Side-chain replacements in a minibinder against an SKP1 protein

A cysteine flanked by hydrophobic and charged side chains marks the largely helical binding site on the target, an SKP1 component POZ domain-containing protein from Schizophora. Every complex described here is modeled, and every outcome is a prediction rather than a measurement.

Target sequence: MHIIKLQTSDGEIIETDIQIAKCSGIIKTMLEDCGMEDDENVILSMVNSTILKKTLEWAEYHKADAQPPKDDESKEKRTDYINPWDANFIDVDEDTVFQLIAAANALDINGLFELSCKRAAILISGKTREEIRNMSSLINH

Starting binder: MPDVEITERNGRMTVTIDGQTFPAERYRKEEDYRIAVARLDNGDLVIVLETPDGNAFIFYEPQ

Predicted starting complex, target first:
Amino acid sequence: MHIIKLQTSDGEIIETDIQIAKCSGIIKTMLEDCGMEDDENVILSMVNSTILKKTLEWAEYHKADAQPPKDDESKEKRTDYINPWDANFIDVDEDTVFQLIAAANALDINGLFELSCKRAAILISGKTREEIRNMSSLINH
Amino acid sequence: MPDVEITERNGRMTVTIDGQTFPAERYRKEEDYRIAVARLDNGDLVIVLETPDGNAFIFYEPQ
Repeated sequence: MHIIKLQTSDGEIIETDIQIAKCSGIIKTMLEDCGMEDDENVILSMVNSTILKKTLEWAEYHKADAQPPKDDESKEKRTDYINPWDANFIDVDEDTVFQLIAAANALDINGLFELSCKRAAILISGKTREEIRNMSSLINH
Repeated sequence: MPDVEITERNGRMTVTIDGQTFPAERYRKEEDYRIAVARLDNGDLVIVLETPDGNAFIFYEPQ
């Protein structure tokens, strides 16, 4: 309906529907507190374009859920379950999974954070210490 | 590889990297793993994942 422009750390401008973007607690707060003009870019210096596009894919799918996931104190009872759409979405290389964790943290997207963390735990639980050492994009430090 | 540990003290999660401690700005604790996100003094993000078998993983997201 209403399109906003998001500027990534690598300078790309990505257009998206405002309701999709508001899945991010950070973007929602910026739009609601700052009174952004229609033609102004929302600056997202914490996320590159590749990861933002992936993030918005998740947000678009889950926007249609229209769920109020506020269950308060009810703890998720199964940490190893991922529904089929989410499973396909997060079936990406390990580096991308960790970048999604970082992006979900920075953008305050709890559902994506939980999904990405669950995937990371699955990836690491079947590996040796040497294999784990080789997983990170920053392992070459 | 740095020595990495997630520690809970007084209900707060912290990350220790080579003896230096950082507060976790976000964490998730499950039966089978713990994960914490912290920010280093230089602004870089660090993600630490711990499993019960003693494995720990650290991922750095540079500024």

The binder has 63 residues, so any higher number below belongs to the target. Its strands lay I35 against the target's C117, I47 against F98 and L49 against I124, while its R26 and R28 pair with the target's D108 and E114. Each variant is made from and compared with the incumbent, the best design so far.

With R28M and R39E, the binder is predicted to rank alongside the starting design, which stays. On strand 4, methionine gives up the salt bridge to target E114 and the contact with F113, but reaches C117 and K118, perhaps an even trade. Position 39 only grazes target N105 as arginine and has no lasting partner as glutamate.

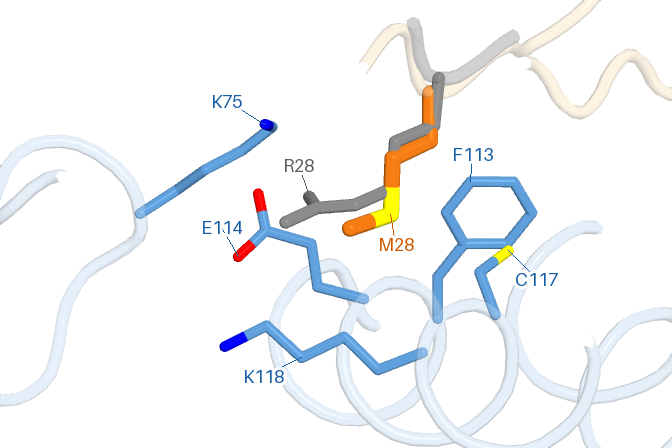
R28M near target F113, E114, C117 and K118, with the old side chain gray, the new one orange and target residues blue. Throughout, dashed lines are the polar contacts of just the one model drawn; the text goes by what most predictions agree on, which may be fewer bonds.

Introducing R26D and Y33F sharply lowers the predicted affinity. Binder R26 on strand 4 had paired with target D108, and Y33 on strand 5 had rested on C117 and A121. The variant cannot be placed reliably, so its contacts are unknown. Repulsion between D26 and D108 is plausible, though the lost tyrosine hydroxyl may also matter.

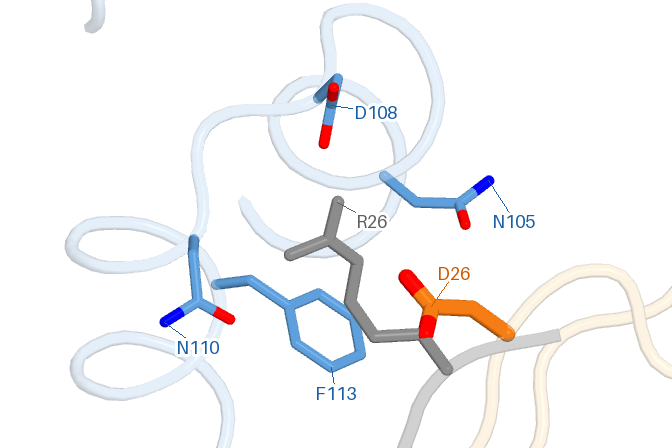
R26D with target N105, D108, N110 and F113.

With N55F in place, the target is expected to be engaged as well as by the incumbent, which is kept. The asparagine on strand 7 leans on target I132, whereas the ring only skims I124, I132 and S136. The binder shifts, with gains and losses elsewhere that may cancel.

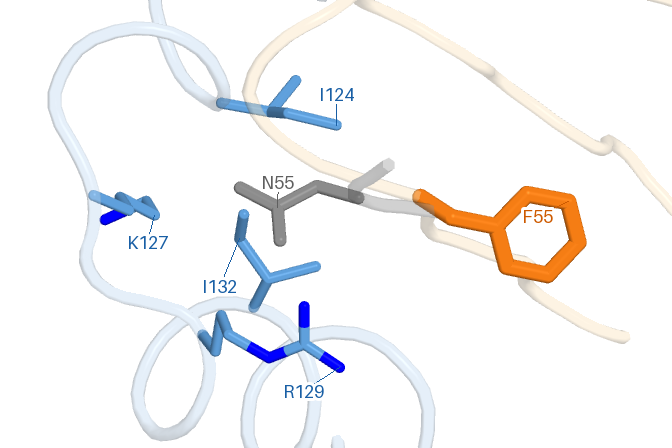
N55F with target I124, K127, R129 and I132.

With R28W and I58L, the binder ranks far above the incumbent in the prediction, and both replacements carry forward. Tryptophan forfeits the salt bridge but spreads across target E114, C117, K118 and A121. On strand 7, where I58 hardly reached S136, L58 lies against target I139 and forms a hydrogen bond between their backbones in a shifted pose. Either the broad ring or the new pairing could drive the gain.

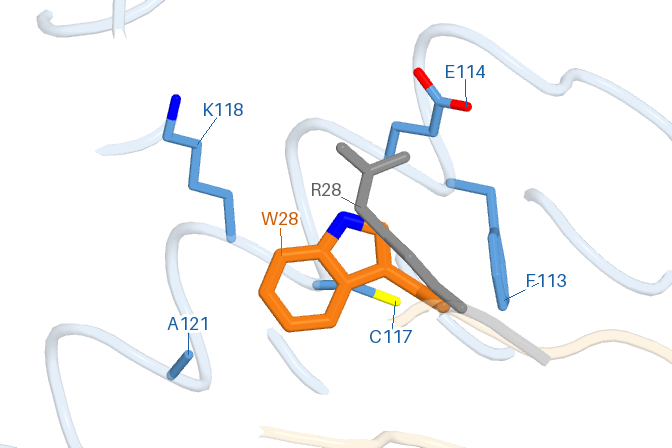
R28W with target F113, E114, C117, K118 and A121.

Introducing E25K and R26Y on strand 4 lowers the computed affinity. Lysine preserves the hydrogen bond to target N105. Tyrosine settles on F113 and C117, but drops arginine's salt bridge to D108 and hydrogen bond to N110. The binder moves and its I35 leaves C117, so the cost may include both polar and hydrophobic contacts.

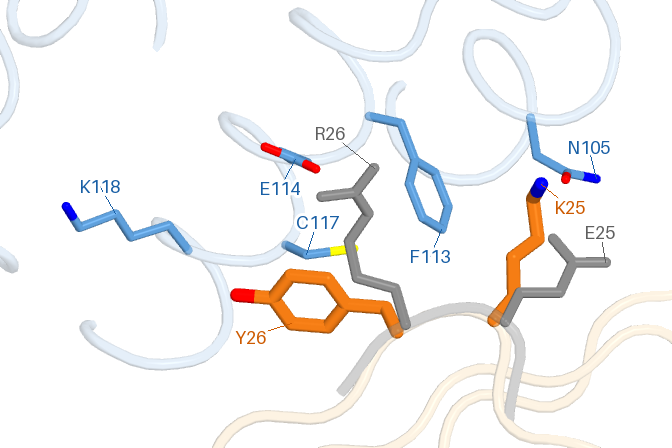
R26Y and E25K near target N105, F113 and C117, with the old binder laid onto the new pose.

With N55D in place, the modeled target is engaged better, and this variant becomes the incumbent. Asparagine already touches target R129 in the current pose, and aspartate adds a salt bridge with almost no change in shape. That charge pairing probably explains the gain, although binder L58 also exchanges I139 for backbone hydrogen bonds to S136 and N140.

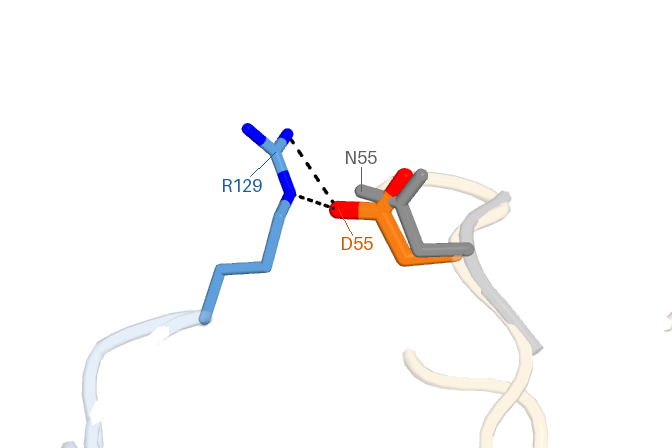
N55D with target R129.

With F59W, the binder is expected to rank level with the incumbent, which stays. On strand 7, phenylalanine contacts target F98, M135, S136 and I139. Tryptophan keeps F98, adds Q99 and donates a hydrogen bond to D95. Binder L58 and Y60 lose backbone hydrogen bonds to the target, possibly offsetting the benefit.

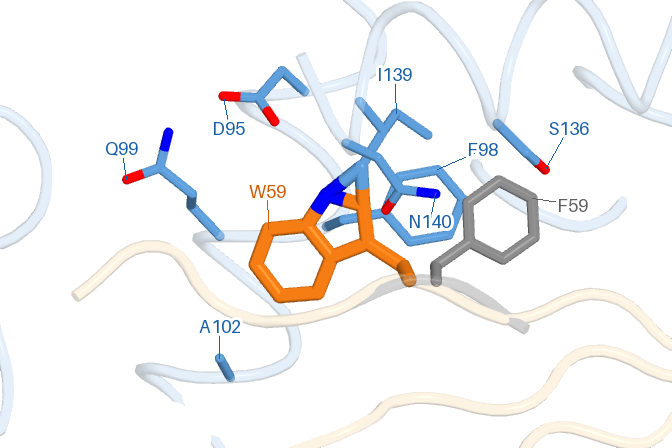
F59W with target D95, F98, Q99, S136 and N140.

Introducing L49V with F59W leaves the predicted affinity about the same, and the incumbent holds. On strand 6, valine retains target I124 and exchanges A120 for F98. Tryptophan again bonds to D95, and here also to the backbone of S137, while binder L58 loses its backbone bonds. The smaller side chain at 49 seems tolerable in this setting.

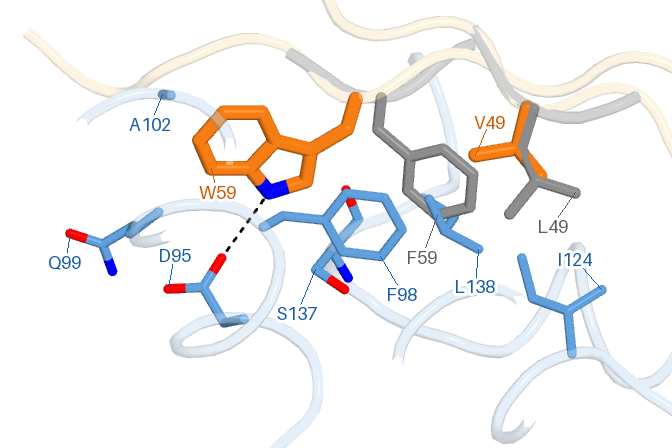
F59W and L49V with target D95, F98, Q99, I124 and S137.

With I35M and D55E in place, predicted engagement is worse than the incumbent's. Methionine on strand 5 adds target I101 to the existing C117 contact, and glutamate keeps the salt bridge to R129. These contacts do not explain the decline, though binder L58 loses its backbone bonds to S136 and N140.

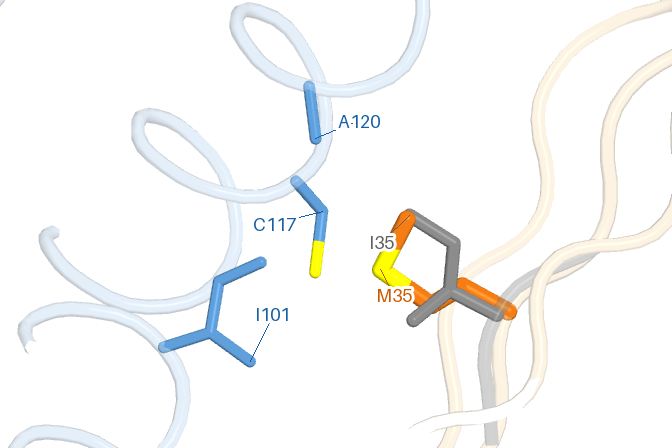
I35M with target I101, C117 and A120.

With F59L, the binder is predicted to rank below the incumbent. Leucine still meets target F98 but lets go of M135, S136 and I139, and neighboring backbone bonds to N140 disappear. It probably covers too little of a surface that an aromatic ring can span.

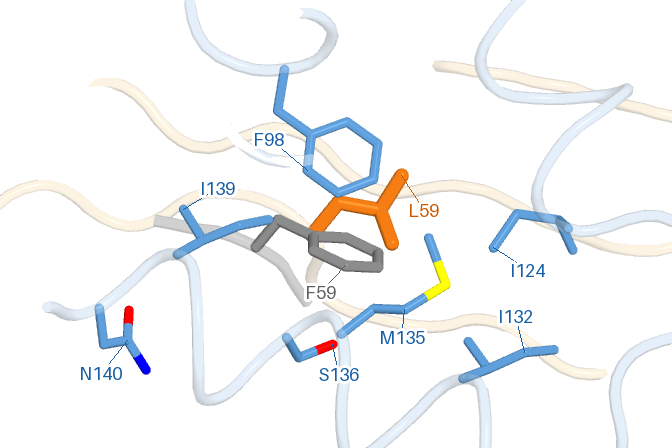
F59L with target F98, M135, S136, I139 and N140.

Introducing I35M and L49F greatly lowers the modeled affinity. Methionine extends from target C117 to I101 and F113, while phenylalanine keeps I124 but loses leucine's contact with A120. The pose shifts, suggesting that these side chains together fit poorly in the middle of the interface.

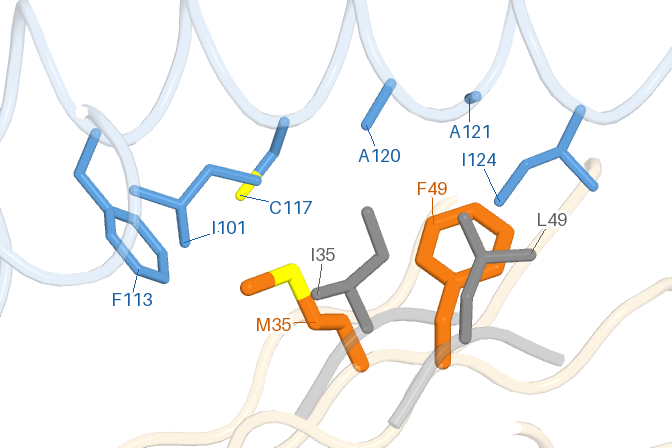
L49F and I35M with target I101, F113, C117, A120 and I124.

With M1S and F59W in place, the target is predicted to be engaged better, and both replacements join the incumbent. Serine at the binder's N terminus gives up methionine's contact with target R133. Tryptophan bonds to D95 and lies against F98, Q99, S137 and L138. Since F59W alone is neutral on the same background, M1S appears to contribute, by itself or through the combination, but the contacts do not show how.

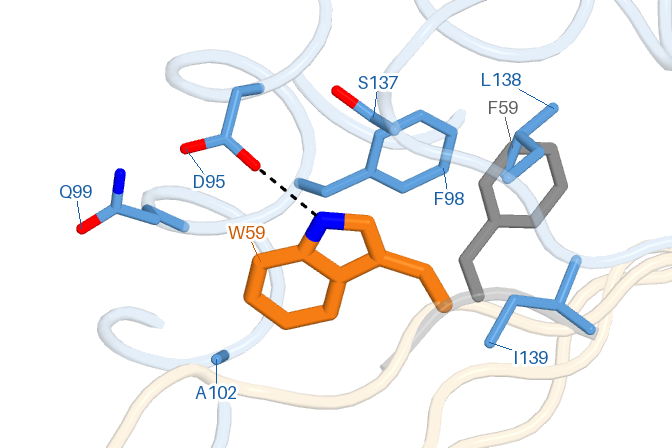
F59W with target D95, F98, Q99, S137 and L138.

With R26Y and L49V, the binder falls far below the incumbent in predicted rank. Tyrosine again abandons target D108 and N110 to lie on F113 and C117 as the binder shifts. Valine holds I124 but loses F98 and A120. The earlier tolerance of L49V makes R26Y the likelier cause, without isolating it.

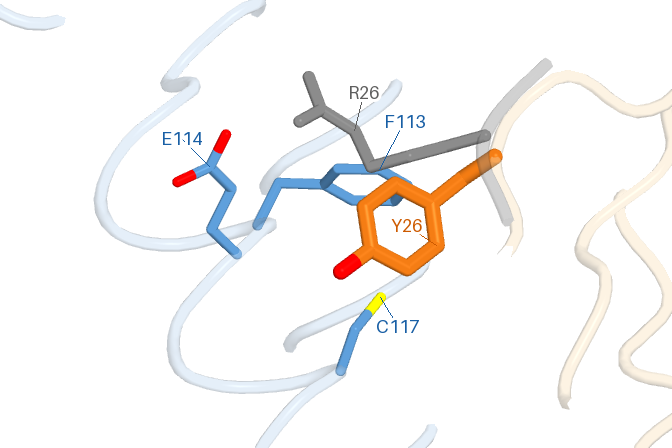
R26Y near target F113, E114 and C117, with the old binder laid onto the new pose.

Introducing R26K and L49I maintains the computed affinity, and the incumbent stays. Lysine reproduces arginine's salt bridge to target D108 and hydrogen bond to N110, while isoleucine keeps F98 and I124 and loses A120. This suggests that a long, positive side chain is what position 26 needs.

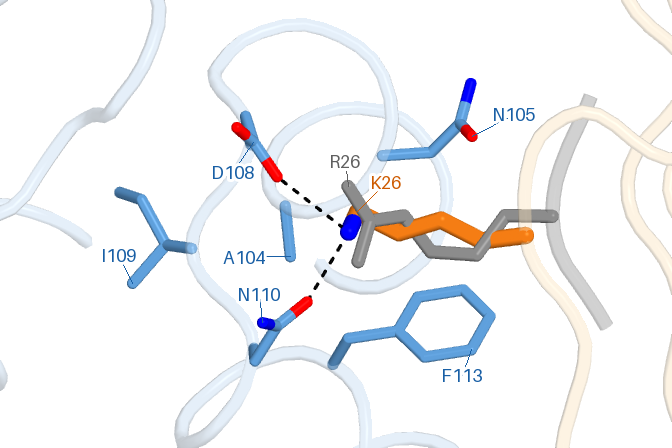
R26K with target N105, D108, N110 and F113.

With W59R in place, the target is engaged less well in the model. The hydrogen bond to target D95 goes, as does the packing against F98, Q99, S137 and L138. Arginine forms no salt bridge with D95 and merely brushes N140. As with leucine, the missing aromatic face is a likely reason.

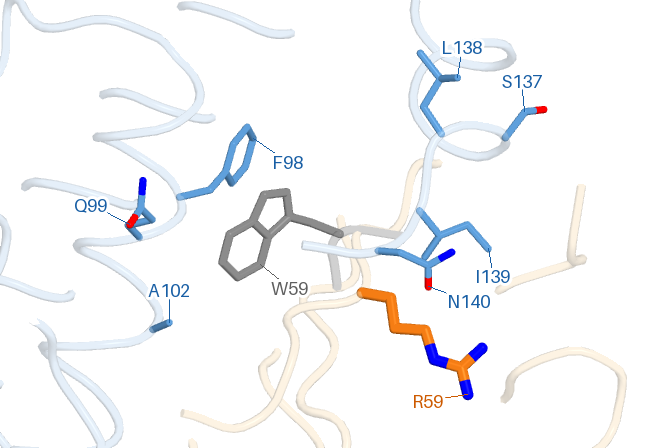
W59R with target F98, Q99, S137, L138 and N140.

With I35A, the binder is expected to rank far below the incumbent. Isoleucine sits against target C117, which alanine scarcely reaches, and binder L49 also loses F98. So large an effect from trimming one side chain suggests that it leaves a cavity in the hydrophobic center of the interface.

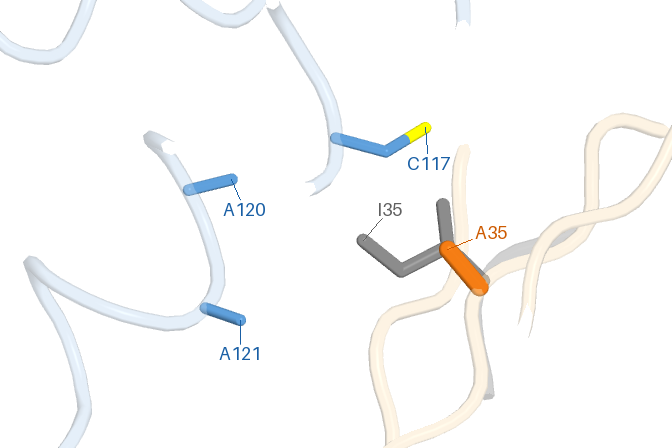
I35A with target C117, A120 and A121.

Introducing D55V and F57Q on strand 7 cuts the predicted affinity severely. Valine cannot form the salt bridge to target R129, and glutamine replaces the ring's contacts on R129 and I132 with a backbone hydrogen bond to S136. The binder moves, and its W59 loses D95 and F98. Either replacement could be loosening this strand.

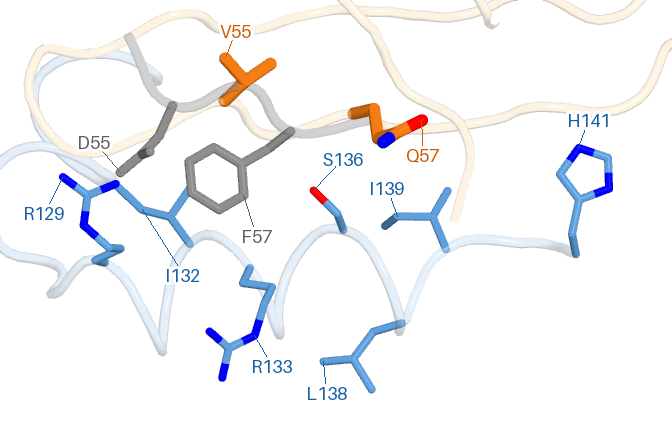
F57Q and D55V with target R129, I132, R133 and S136.

With E25I and T51V in place, computed engagement is far worse than the incumbent's. Isoleucine loses glutamate's hydrogen bond to target N105, while valine on strand 6 firms up threonine's faint contact with I124. The lost bond may matter, but these modest changes do not readily explain so large a drop.

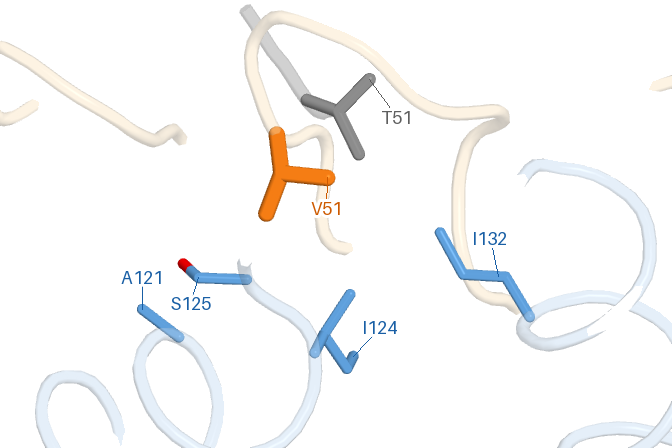
T51V with target A121, I124, S125 and I132.

With A56V and F57I, the binder is predicted to rank alongside the incumbent, which is retained. On strand 7, valine just reaches target S136 where alanine had no stable partner. Isoleucine keeps the ring's I132 contact and trades R129 for I124 and M135, so a nonaromatic hydrophobe appears adequate at 57.

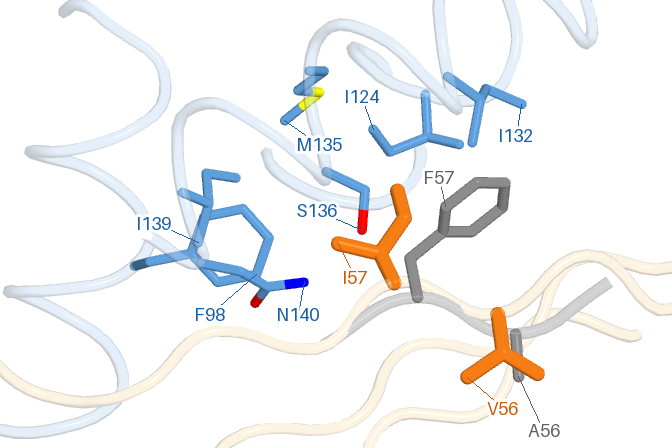
F57I and A56V with target I124, I132, M135 and S136.

The best design overall carries M1S, R28W, N55D, I58L and F59W. Its interface is modeled with confidence, and it is predicted to bind far better than the start.

Final binder: SPDVEITERNGRMTVTIDGQTFPAERYWKEEDYRIAVARLDNGDLVIVLETPDGDAFLWYEPQ

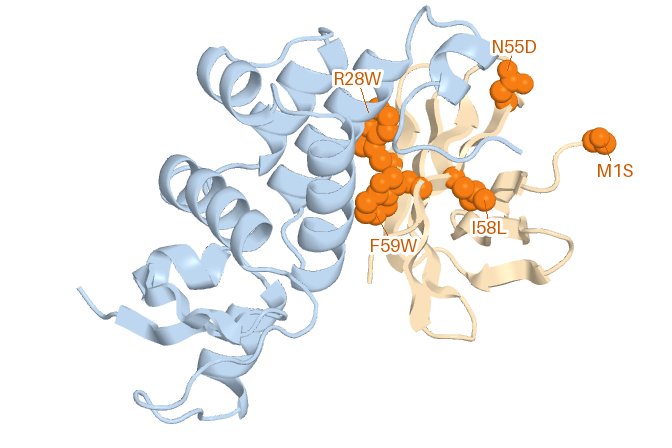
The final complex, with the target pale blue, the binder pale orange and side chains that differ from the start as orange spheres.

The predictions favor a binder with a closely fitted aliphatic center: I35 on target C117, V37 on F113, L45 and I47 around A102, and a medium-sized hydrophobe at 49 on I124. They favor broad rings beside it, with W28 over target E114, C117, K118 and A121, and tryptophan or phenylalanine at 59 on F98. W28 shares its credit with L58, whose backbone pairs with target I139. Binder position 57 suits a hydrophobic side chain against I132.

Around that center, the predictions favor matched polar partners: arginine or lysine at binder position 26 for target D108 and N110, aspartate at 55 for R129, and probably a hydrogen-bonding side chain at 25 for N105. The clearest replacements to avoid are alanine at 35 and leucine or arginine at 59. On the less certain evidence of paired replacements, the predictions also disfavor aspartate or tyrosine at 26, methionine at 35, phenylalanine at 49, E25I with T51V, and removing the charge at 55 together with the hydrophobe at 57.